# Designing a nanobody against a Porphyromonas DUF4494 family protein

The surface this nanobody covered had several distinct parts: a helix displaying two aromatic side chains, neighboring strands carrying charged residues, a loop rich in glutamate, and a stretch near the C-terminus that mixed isoleucine with another acid. It belonged to a DUF4494 family protein from Porphyromonas, and the sequence used may represent just one domain.

Target sequence: MDQISLVTARVVRRNEQYGYKLKGKGEQYLVRHQEGENPGDKVVEYLQPFAIEPIIIEAVRLEKGVDFLNQEEERERIYKCTVAYIVLNESTGKESKVRKGMYLYADDCQEALNCVEKSFGLAESAGVVSIAQTKIIELI

Starting nanobody (VHH, 113 residues): DVQLQASGGGSVQAGGSLRLSCVASQNLSLFLSLGWYRQVPGSQRERVALINPLGIIYAGSVEGRFTISRDNAKNSIYLQMNNLKPEDSAVYYCRAKDLESYWGQGTQVTVSS

Co-folded model of the target and the binder:
Amino acid sequence: MDQISLVTARVVRRNEQYGYKLKGKGEQYLVRHQEGENPGDKVVEYLQPFAIEPIIIEAVRLEKGVDFLNQEEERERIYKCTVAYIVLNESTGKESKVRKGMYLYADDCQEALNCVEKSFGLAESAGVVSIAQTKIIELI
Amino acid sequence: DVQLQASGGGSVQAGGSLRLSCVASQNLSLFLSLGWYRQVPGSQRERVALINPLGIIYAGSVEGRFTISRDNAKNSIYLQMNNLKPEDSAVYYCRAKDLESYWGQGTQVTVSS
Repeated sequence: MDQISLVTARVVRRNEQYGYKLKGKGEQYLVRHQEGENPGDKVVEYLQPFAIEPIIIEAVRLEKGVDFLNQEEERERIYKCTVAYIVLNESTGKESKVRKGMYLYADDCQEALNCVEKSFGLAESAGVVSIAQTKIIELI
Repeated sequence: DVQLQASGGGSVQAGGSLRLSCVASQNLSLFLSLGWYRQVPGSQRERVALINPLGIIYAGSVEGRFTISRDNAKNSIYLQMNNLKPEDSAVYYCRAKDLESYWGQGTQVTVSS
């Protein structure tokens, strides 16, 4: 069963532009993994060739009920979007508002909005609540 | 500062070959990923080929025809393009990514029918 987790890792890199600037804040990655796998370990394996000190996994958060909206073409940035829609209980006739989070690659907010609206089709009972650029570096 | 210099584009008849080159100002081993992208006017830039720690990825439209490679000693990334088709015509950009993306200036490839 595929899962998505948000992993924060502290990495000390040999790179003139970045040097050791990650001391104060970690790098964020989304990790697609199977149930039971350790997403932190996947980040360590991915980043090990670039690290000059042991990599520290500072946080791992399972993104329950959050999808990654696949695109055929890679973009530069990862956005997070929240969609709200109405669910009708057939037996009671009551409506409830449900929110769903998703991530996607996009080059700007307008592109991210367009992609999300296309995927959900702007049905009367659904709408985009928020879109924000994240600091997440990659989905791995 | 990271600089990438792309070259090797040109005009070729359909079925022909070209080899694109891209020279980086820094050691290629410092980047999380290296790749080639292409763009035609009025369209979104698309990924053609990518090298990252997990391996090599090609766009479906070029798989089997294009080969990405690297030469760490020369700080160079290459794209060997065989059996070129008119739909491969575009400006090709090399890209290197660490925490930021760095792009080459582009090199034009034009494939005539």

Every structure and outcome here came from computer prediction, with no laboratory measurement behind it. Residues are numbered sequentially along each chain, so the nanobody's numbers follow no antibody convention.

In the starting model, the binder's CDR1 and CDR2 loops met the target's helix at Tyr46 and Phe50. CDR3 reached target Arg13, Glu27, Ile137 and Glu138, and joined framework residues in engaging the acidic loop at Glu74 and Glu76. Each design was made from the running best and compared with it. All mutations were in the binder.

## Design 1: L32M

Leu32, in CDR1, rested against target Phe50. The calculation strongly favored methionine here, and L32M became part of the running best.

Met32 kept the contact with Phe50 and also reached target Tyr46. Methionine is unbranched and flexible, and its polarizable sulfur sits comfortably beside aromatic rings. It probably fitted the two rings together better than the forked tip of leucine could.

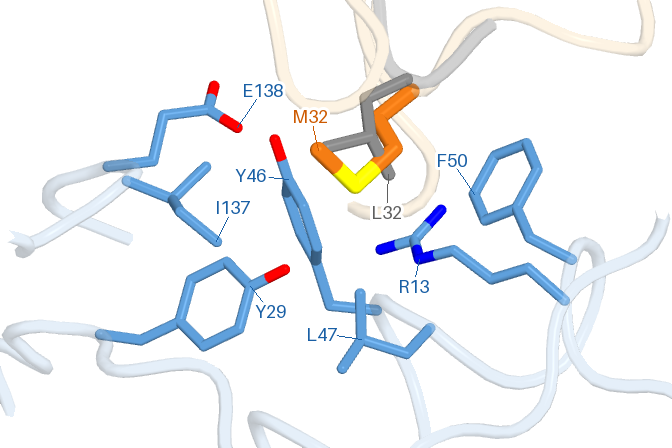
L32M, with the old side chain in gray, the new one in orange and target residues in blue, including Tyr46, Leu47 and Phe50. These views use one predicted model apiece and draw its polar contacts as dashes; the text goes by what most predictions agree on, which may be fewer bonds.

## Design 2: S29E

Ser29, also in CDR1, only grazed target Phe50. Replacing it with glutamate left the calculation essentially unmoved, and the running best kept serine.

Glu29 was just as marginal to the interface. With no charged partner gained, the longer side chain apparently had little to add or disturb.

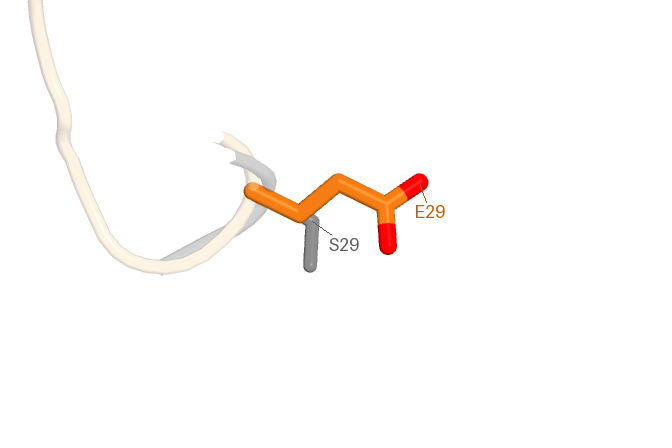
S29E, with no target residue near enough to be drawn.

## Design 3: M32P

Met32 lay against both Tyr46 and Phe50 of the target. Proline in its place was neither favored nor disfavored, so methionine stayed.

Pro32 touched the same two rings, and binder Leu54 gained a contact with target Ile140. Proline's compact, nonpolar ring can stack against aromatics. The result suggested that covering both target residues mattered more than having a sulfur or a long side chain.

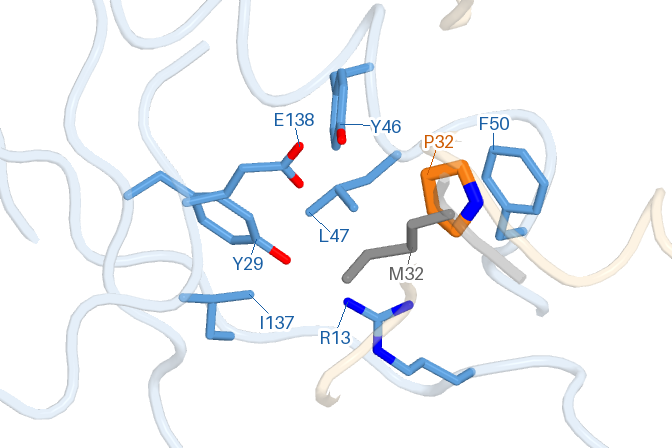
M32P beside target Tyr46, Leu47 and Phe50.

## Design 4: I57K and D98S

Ile57, in CDR2, had no consistent contact with the target, and Asp98, in CDR3, only brushed target Ile137. The calculation favored the pair of mutations, and both joined L32M in the running best.

Lys57 remained away from the target and Ser98 remained at its edge, while binder Leu54 picked up target Ile140. That contact had also appeared in design 3 without a benefit, so it was a weak explanation. Adding a positive charge and removing a negative one may have suited this glutamate-rich surface, but neither mutation could be credited alone.

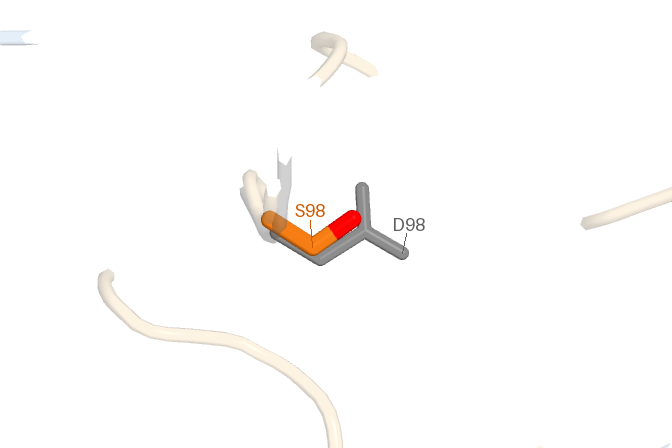
D98S, with no target residue close enough to appear.

## Design 5: F31V and S33L

These CDR1 positions flanked Met32. Phe31 made slight contact with target Phe50, as Ser33 did with target Glu138. Together the mutations were disfavored, and neither was kept.

Val31 and Leu33 touched the same partners just as lightly. Elsewhere, binder Tyr37 lost its hydrogen bond to target Glu74, and binder Arg95 lost its salt bridge to that residue while gaining a hydrogen bond to the backbone of target Arg75. Shrinking one side chain and enlarging the other may have disturbed the fit against the acidic loop, though their effects could not be separated.

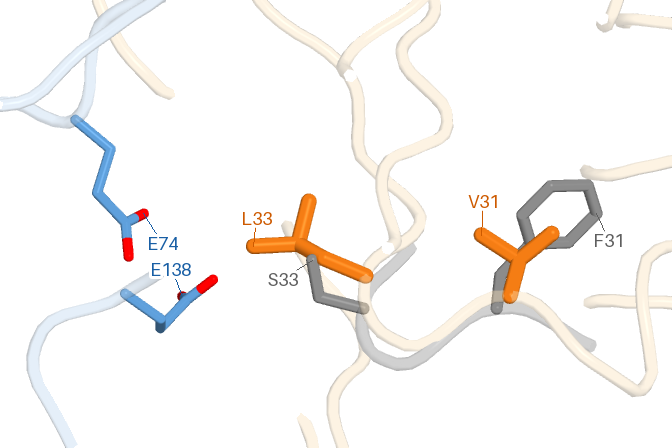
S33L and F31V, shown with target Glu74 and Glu138.

## Design 6: F31W and L99F

Phe31 skimmed target Phe50, while Leu99, in CDR3, lay against Arg13 and Glu27 on the target's strands. This double mutation was strongly disfavored by the calculation and was dropped.

The nanobody could no longer be placed with confidence, so there were no reliable new contacts to interpret. Both replacements were bulkier, which made crowding plausible, but this design could not show where the trouble lay.

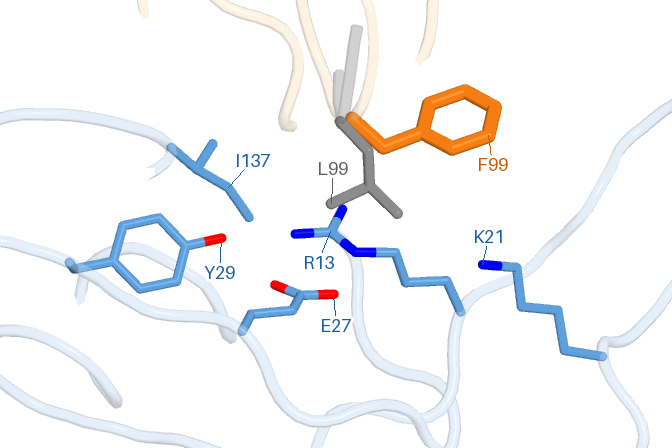
L99F, with the variant overlaid on the earlier design's pose near target Arg13, Glu27 and Ile137.

## Design 7: S29E

Ser29 still sat at the fringe of target Phe50 in a running best that now included Lys57 and Ser98. Glutamate again made no appreciable difference and was not adopted.

Glu29 formed no substantial contact. Binder Lys97 lost its nonpolar contact with target Ile137 at no evident cost. Two similar outcomes suggested that position 29 was peripheral enough to accept a charge.

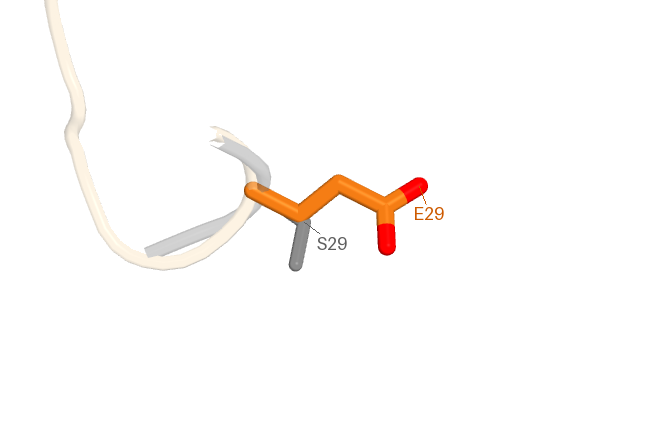
S29E, where no target residue lies within drawing range.

## Design 8: L54V

Leu54, in CDR2, touched both Tyr46 and Ile140 of the target. The calculation was indifferent to valine, and leucine remained.

The shorter Val54 held on to Tyr46 but no longer reached Ile140. As design 3 had hinted, the Ile140 contact seemed to count for little.

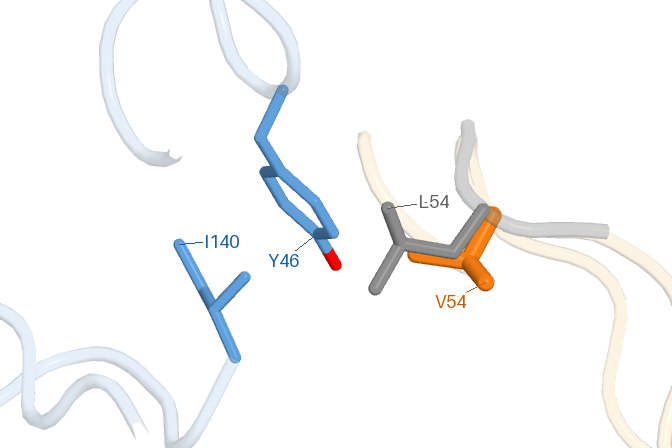
L54V next to target Tyr46 and Ile140.

## Design 9: L28I

Leu28, in CDR1, made no sustained contact with the target. Its isomer isoleucine was heavily disfavored, leaving the running best unchanged.

Ile28 did not engage the target either, yet the nanobody settled in a different position and framework Arg47 lost its salt bridge to target Glu74. Isoleucine branches closer to the backbone than leucine, which may have altered how CDR1 folded against the rest of the binder. A residue could evidently matter without touching the target.

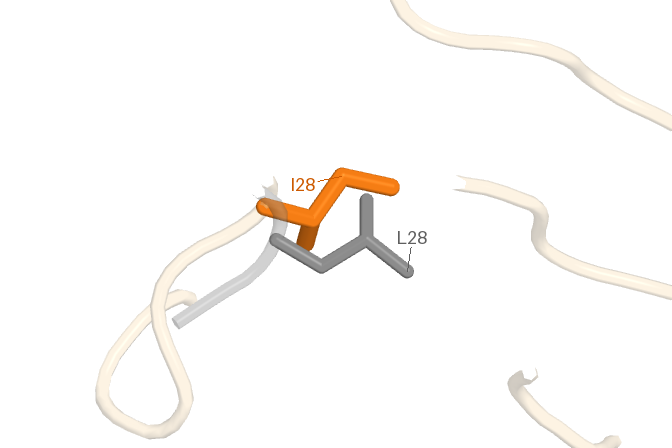
L28I, with the old binder overlaid on the new pose and no target residue close enough to be drawn.

## Design 10: K97S

Lys97, in CDR3, formed a salt bridge with target Glu138, hydrogen-bonded to the backbone of target Ile137 and leaned against that residue. The calculation disfavored serine, so lysine was retained.

Ser97 kept none of these contacts. Lysine offers a long hydrocarbon stem with a positive tip, a good match for an isoleucine next to a glutamate. Serine presumably lacked both the reach and the charge.

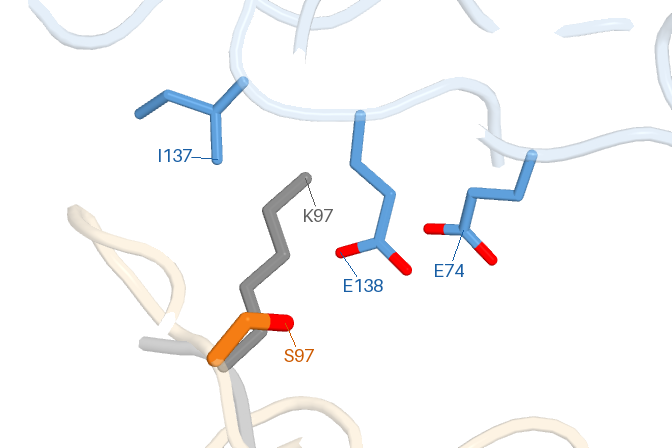
K97S with target Glu74, Ile137 and Glu138.

## Design 11: M32L

Met32 spanned target Tyr46 and Phe50, and this mutation restored the starting residue. It was strongly disfavored, and methionine stayed in the running best.

Leu32 touched Phe50 but missed Tyr46, mirroring design 1. Methionine and proline had each reached both rings, so the missing Tyr46 contact was the likeliest reason that leucine fell behind.

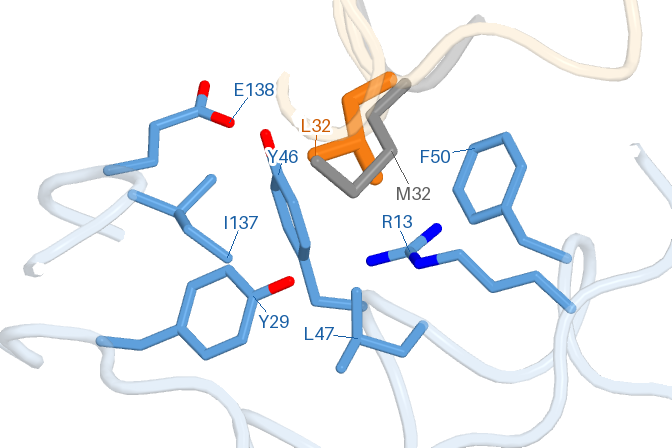
M32L facing target Tyr46, Leu47 and Phe50.

## Design 12: N52D and P53V

In CDR2, Asn52 rested on target Tyr46, and Pro53 on both Tyr46 and Phe50. The combination was disfavored by the calculation and set aside.

Val53 preserved both contacts, but Asp52 largely withdrew from Tyr46, and binder Leu54 lost target Ile140. A charged carboxylate is costly to shield from water against an aromatic ring, and replacing proline can loosen a loop. Either effect, or both, might have been responsible.

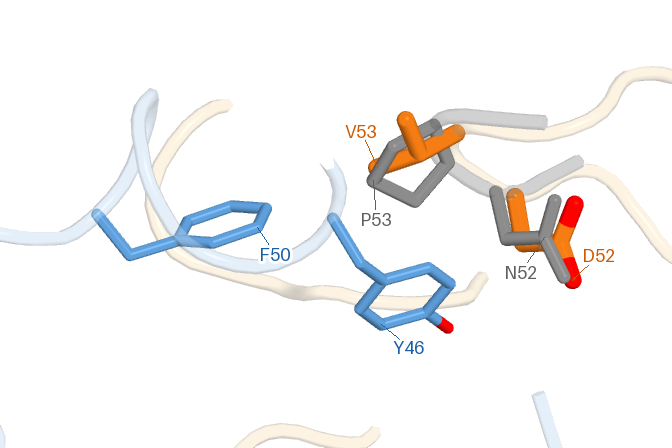
P53V and N52D beside target Tyr46 and Phe50.

## Design 13: L30I

Leu30, in CDR1, lay against target Arg14 and Glu16. With isoleucine the calculation came out about level, and the running best kept leucine.

Ile30 contacted target Asn15 instead. The hydrogen bond from binder Tyr37 to target Glu74 disappeared, as did the nonpolar contact between binder Lys97 and target Ile137. This edge of the site appeared to accept either shape, and the lost Tyr37 bond now looked insufficient to explain design 5.

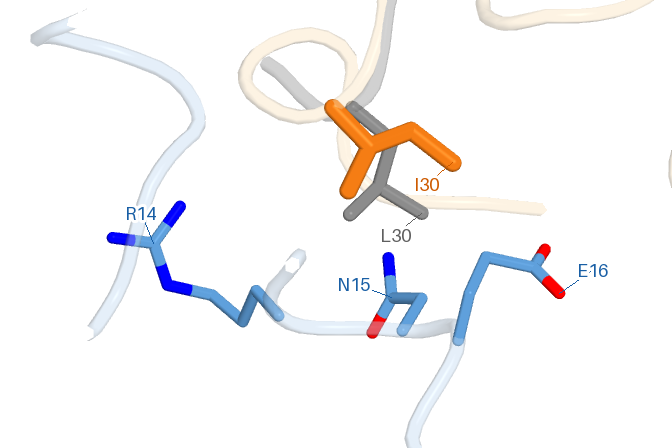
L30I near target Arg14, Asn15 and Glu16.

## Design 14: S101R

Ser101, in CDR3, made only a glancing contact with target Glu76 in the running best. Arginine was disfavored here and was not carried forward.

Arg101 lay along target Glu74 and Glu76, formed a salt bridge with Glu74, and hydrogen-bonded to the backbone of target Arg75 and Glu76. These added contacts did not explain the outcome. Binder Arg47 and Arg95 already paired with Glu74, so a third arginine may have crowded that spot with positive charge.

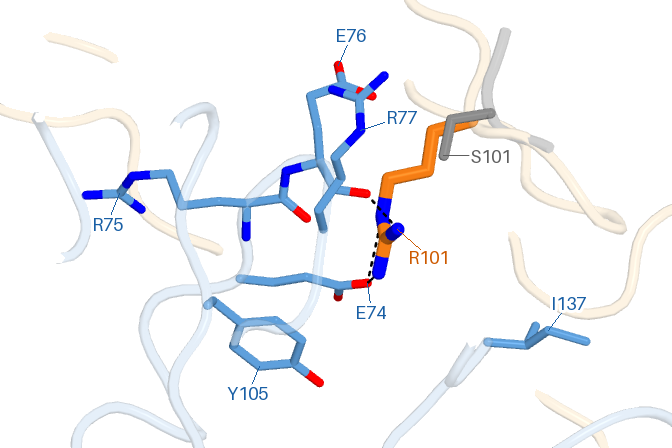
S101R at the target loop containing Glu74, Arg75 and Glu76.

## Design 15: F31W

Phe31, with its light touch on target Phe50, was now mutated alone. The calculation disfavored tryptophan by a wide margin, and phenylalanine stayed.

As in design 6, no trustworthy binding arrangement emerged. F31W was therefore enough to cause such a loss, leaving the effect of L99F unknown. Phe31 may have supported the shape of CDR1 in a space that did not suit the larger indole ring.

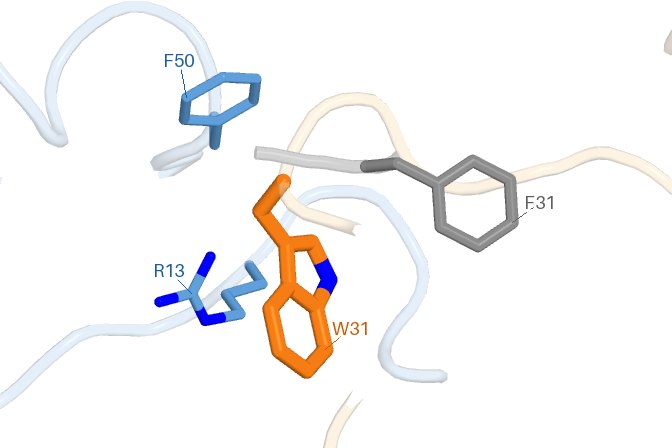
F31W with target Arg13 and Phe50.

## Design 16: Q26R and M32Y

Gln26, in CDR1, just brushed target Glu16, while Met32 covered target Tyr46 and Phe50. The two mutations together were strongly disfavored, and both were discarded.

Arg26 grazed target Gln17, and Tyr32 still met both aromatic rings. In the framework, Tyr37 gained a contact with target Glu74 and Gln44 with target Glu73, but binder Arg45 came close to the like-charged target Arg75. Repulsion there or the bulk of tyrosine might have contributed, although neither mutation was tested alone. Reaching both rings did not guarantee a favorable prediction.

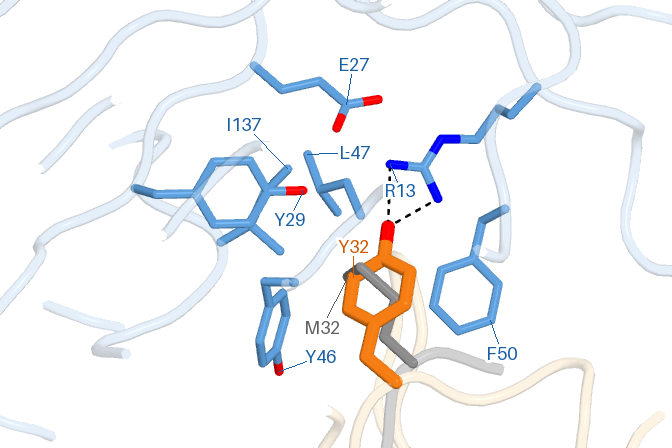
M32Y among target residues including Tyr29, Tyr46 and Phe50.

## Design 17: M32D and P53W

Met32 and Pro53 both sat against target Tyr46 and Phe50. The calculation strongly disfavored this pair of replacements, and the running best stood.

The predicted complex was too uncertain for its contacts to be read. Aspartate would bring a charge to a nonpolar patch, and tryptophan would need far more room than proline. Either could have disrupted the fit.

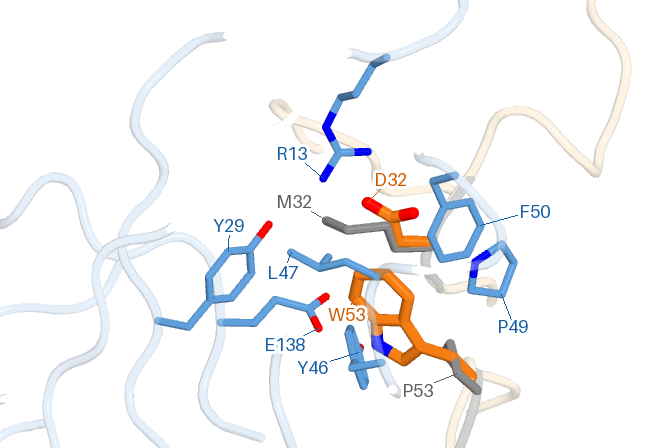
P53W and M32D, with the variant superimposed on the earlier design's pose beside target Tyr46 and Phe50.

## The final design

The best overall was design 4, carrying L32M, I57K and D98S. The calculation strongly favored it over the starting nanobody, although its predicted interface was only moderately confident.

Final sequence: DVQLQASGGGSVQAGGSLRLSCVASQNLSLFMSLGWYRQVPGSQRERVALINPLGIKYAGSVEGRFTISRDNAKNSIYLQMNNLKPEDSAVYYCRAKSLESYWGQGTQVTVSS

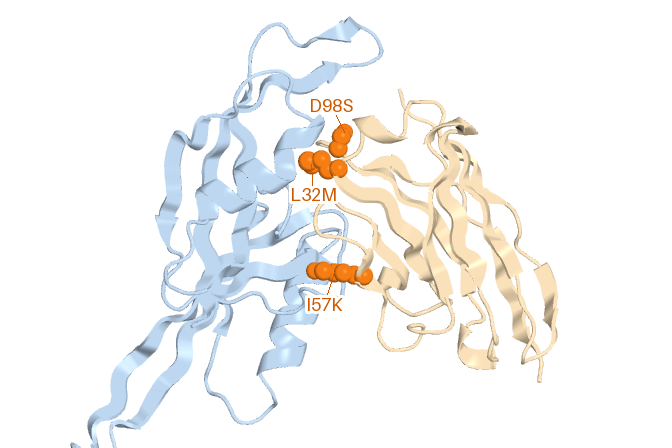
The whole final complex, with the target in pale blue, the binder in pale orange and the side chains that differ from the start as orange spheres.

## What this target wants from a binder

The predictions favored nonpolar coverage of both Tyr46 and Phe50 on the target's helix. At binder position 32, methionine supplied it and proline did about as well, whereas leucine fell short. Binder Asn52, Pro53 and Leu54 completed the patch, with valine an acceptable alternative at 54. Designs that brought aspartate or a large aromatic to this patch were disfavored, though always as double mutations.

At target Ile137 and Glu138, the predictions favored a long, positive side chain, lysine, over serine at binder position 97. Target Glu74 paired with binder Arg47 and Arg95, and the designs that lost either salt bridge were disfavored. Lys57 and Ser98 were favored together, possibly through overall charge, but another arginine at 101 was disfavored despite its extra contacts.

Binder positions 29 and 30 tolerated the replacements tried. Isoleucine at 28 and tryptophan at 31 were the clearest things to avoid: the predictions favored keeping Leu28 and Phe31, probably because they held CDR1 in shape while hardly touching the target themselves.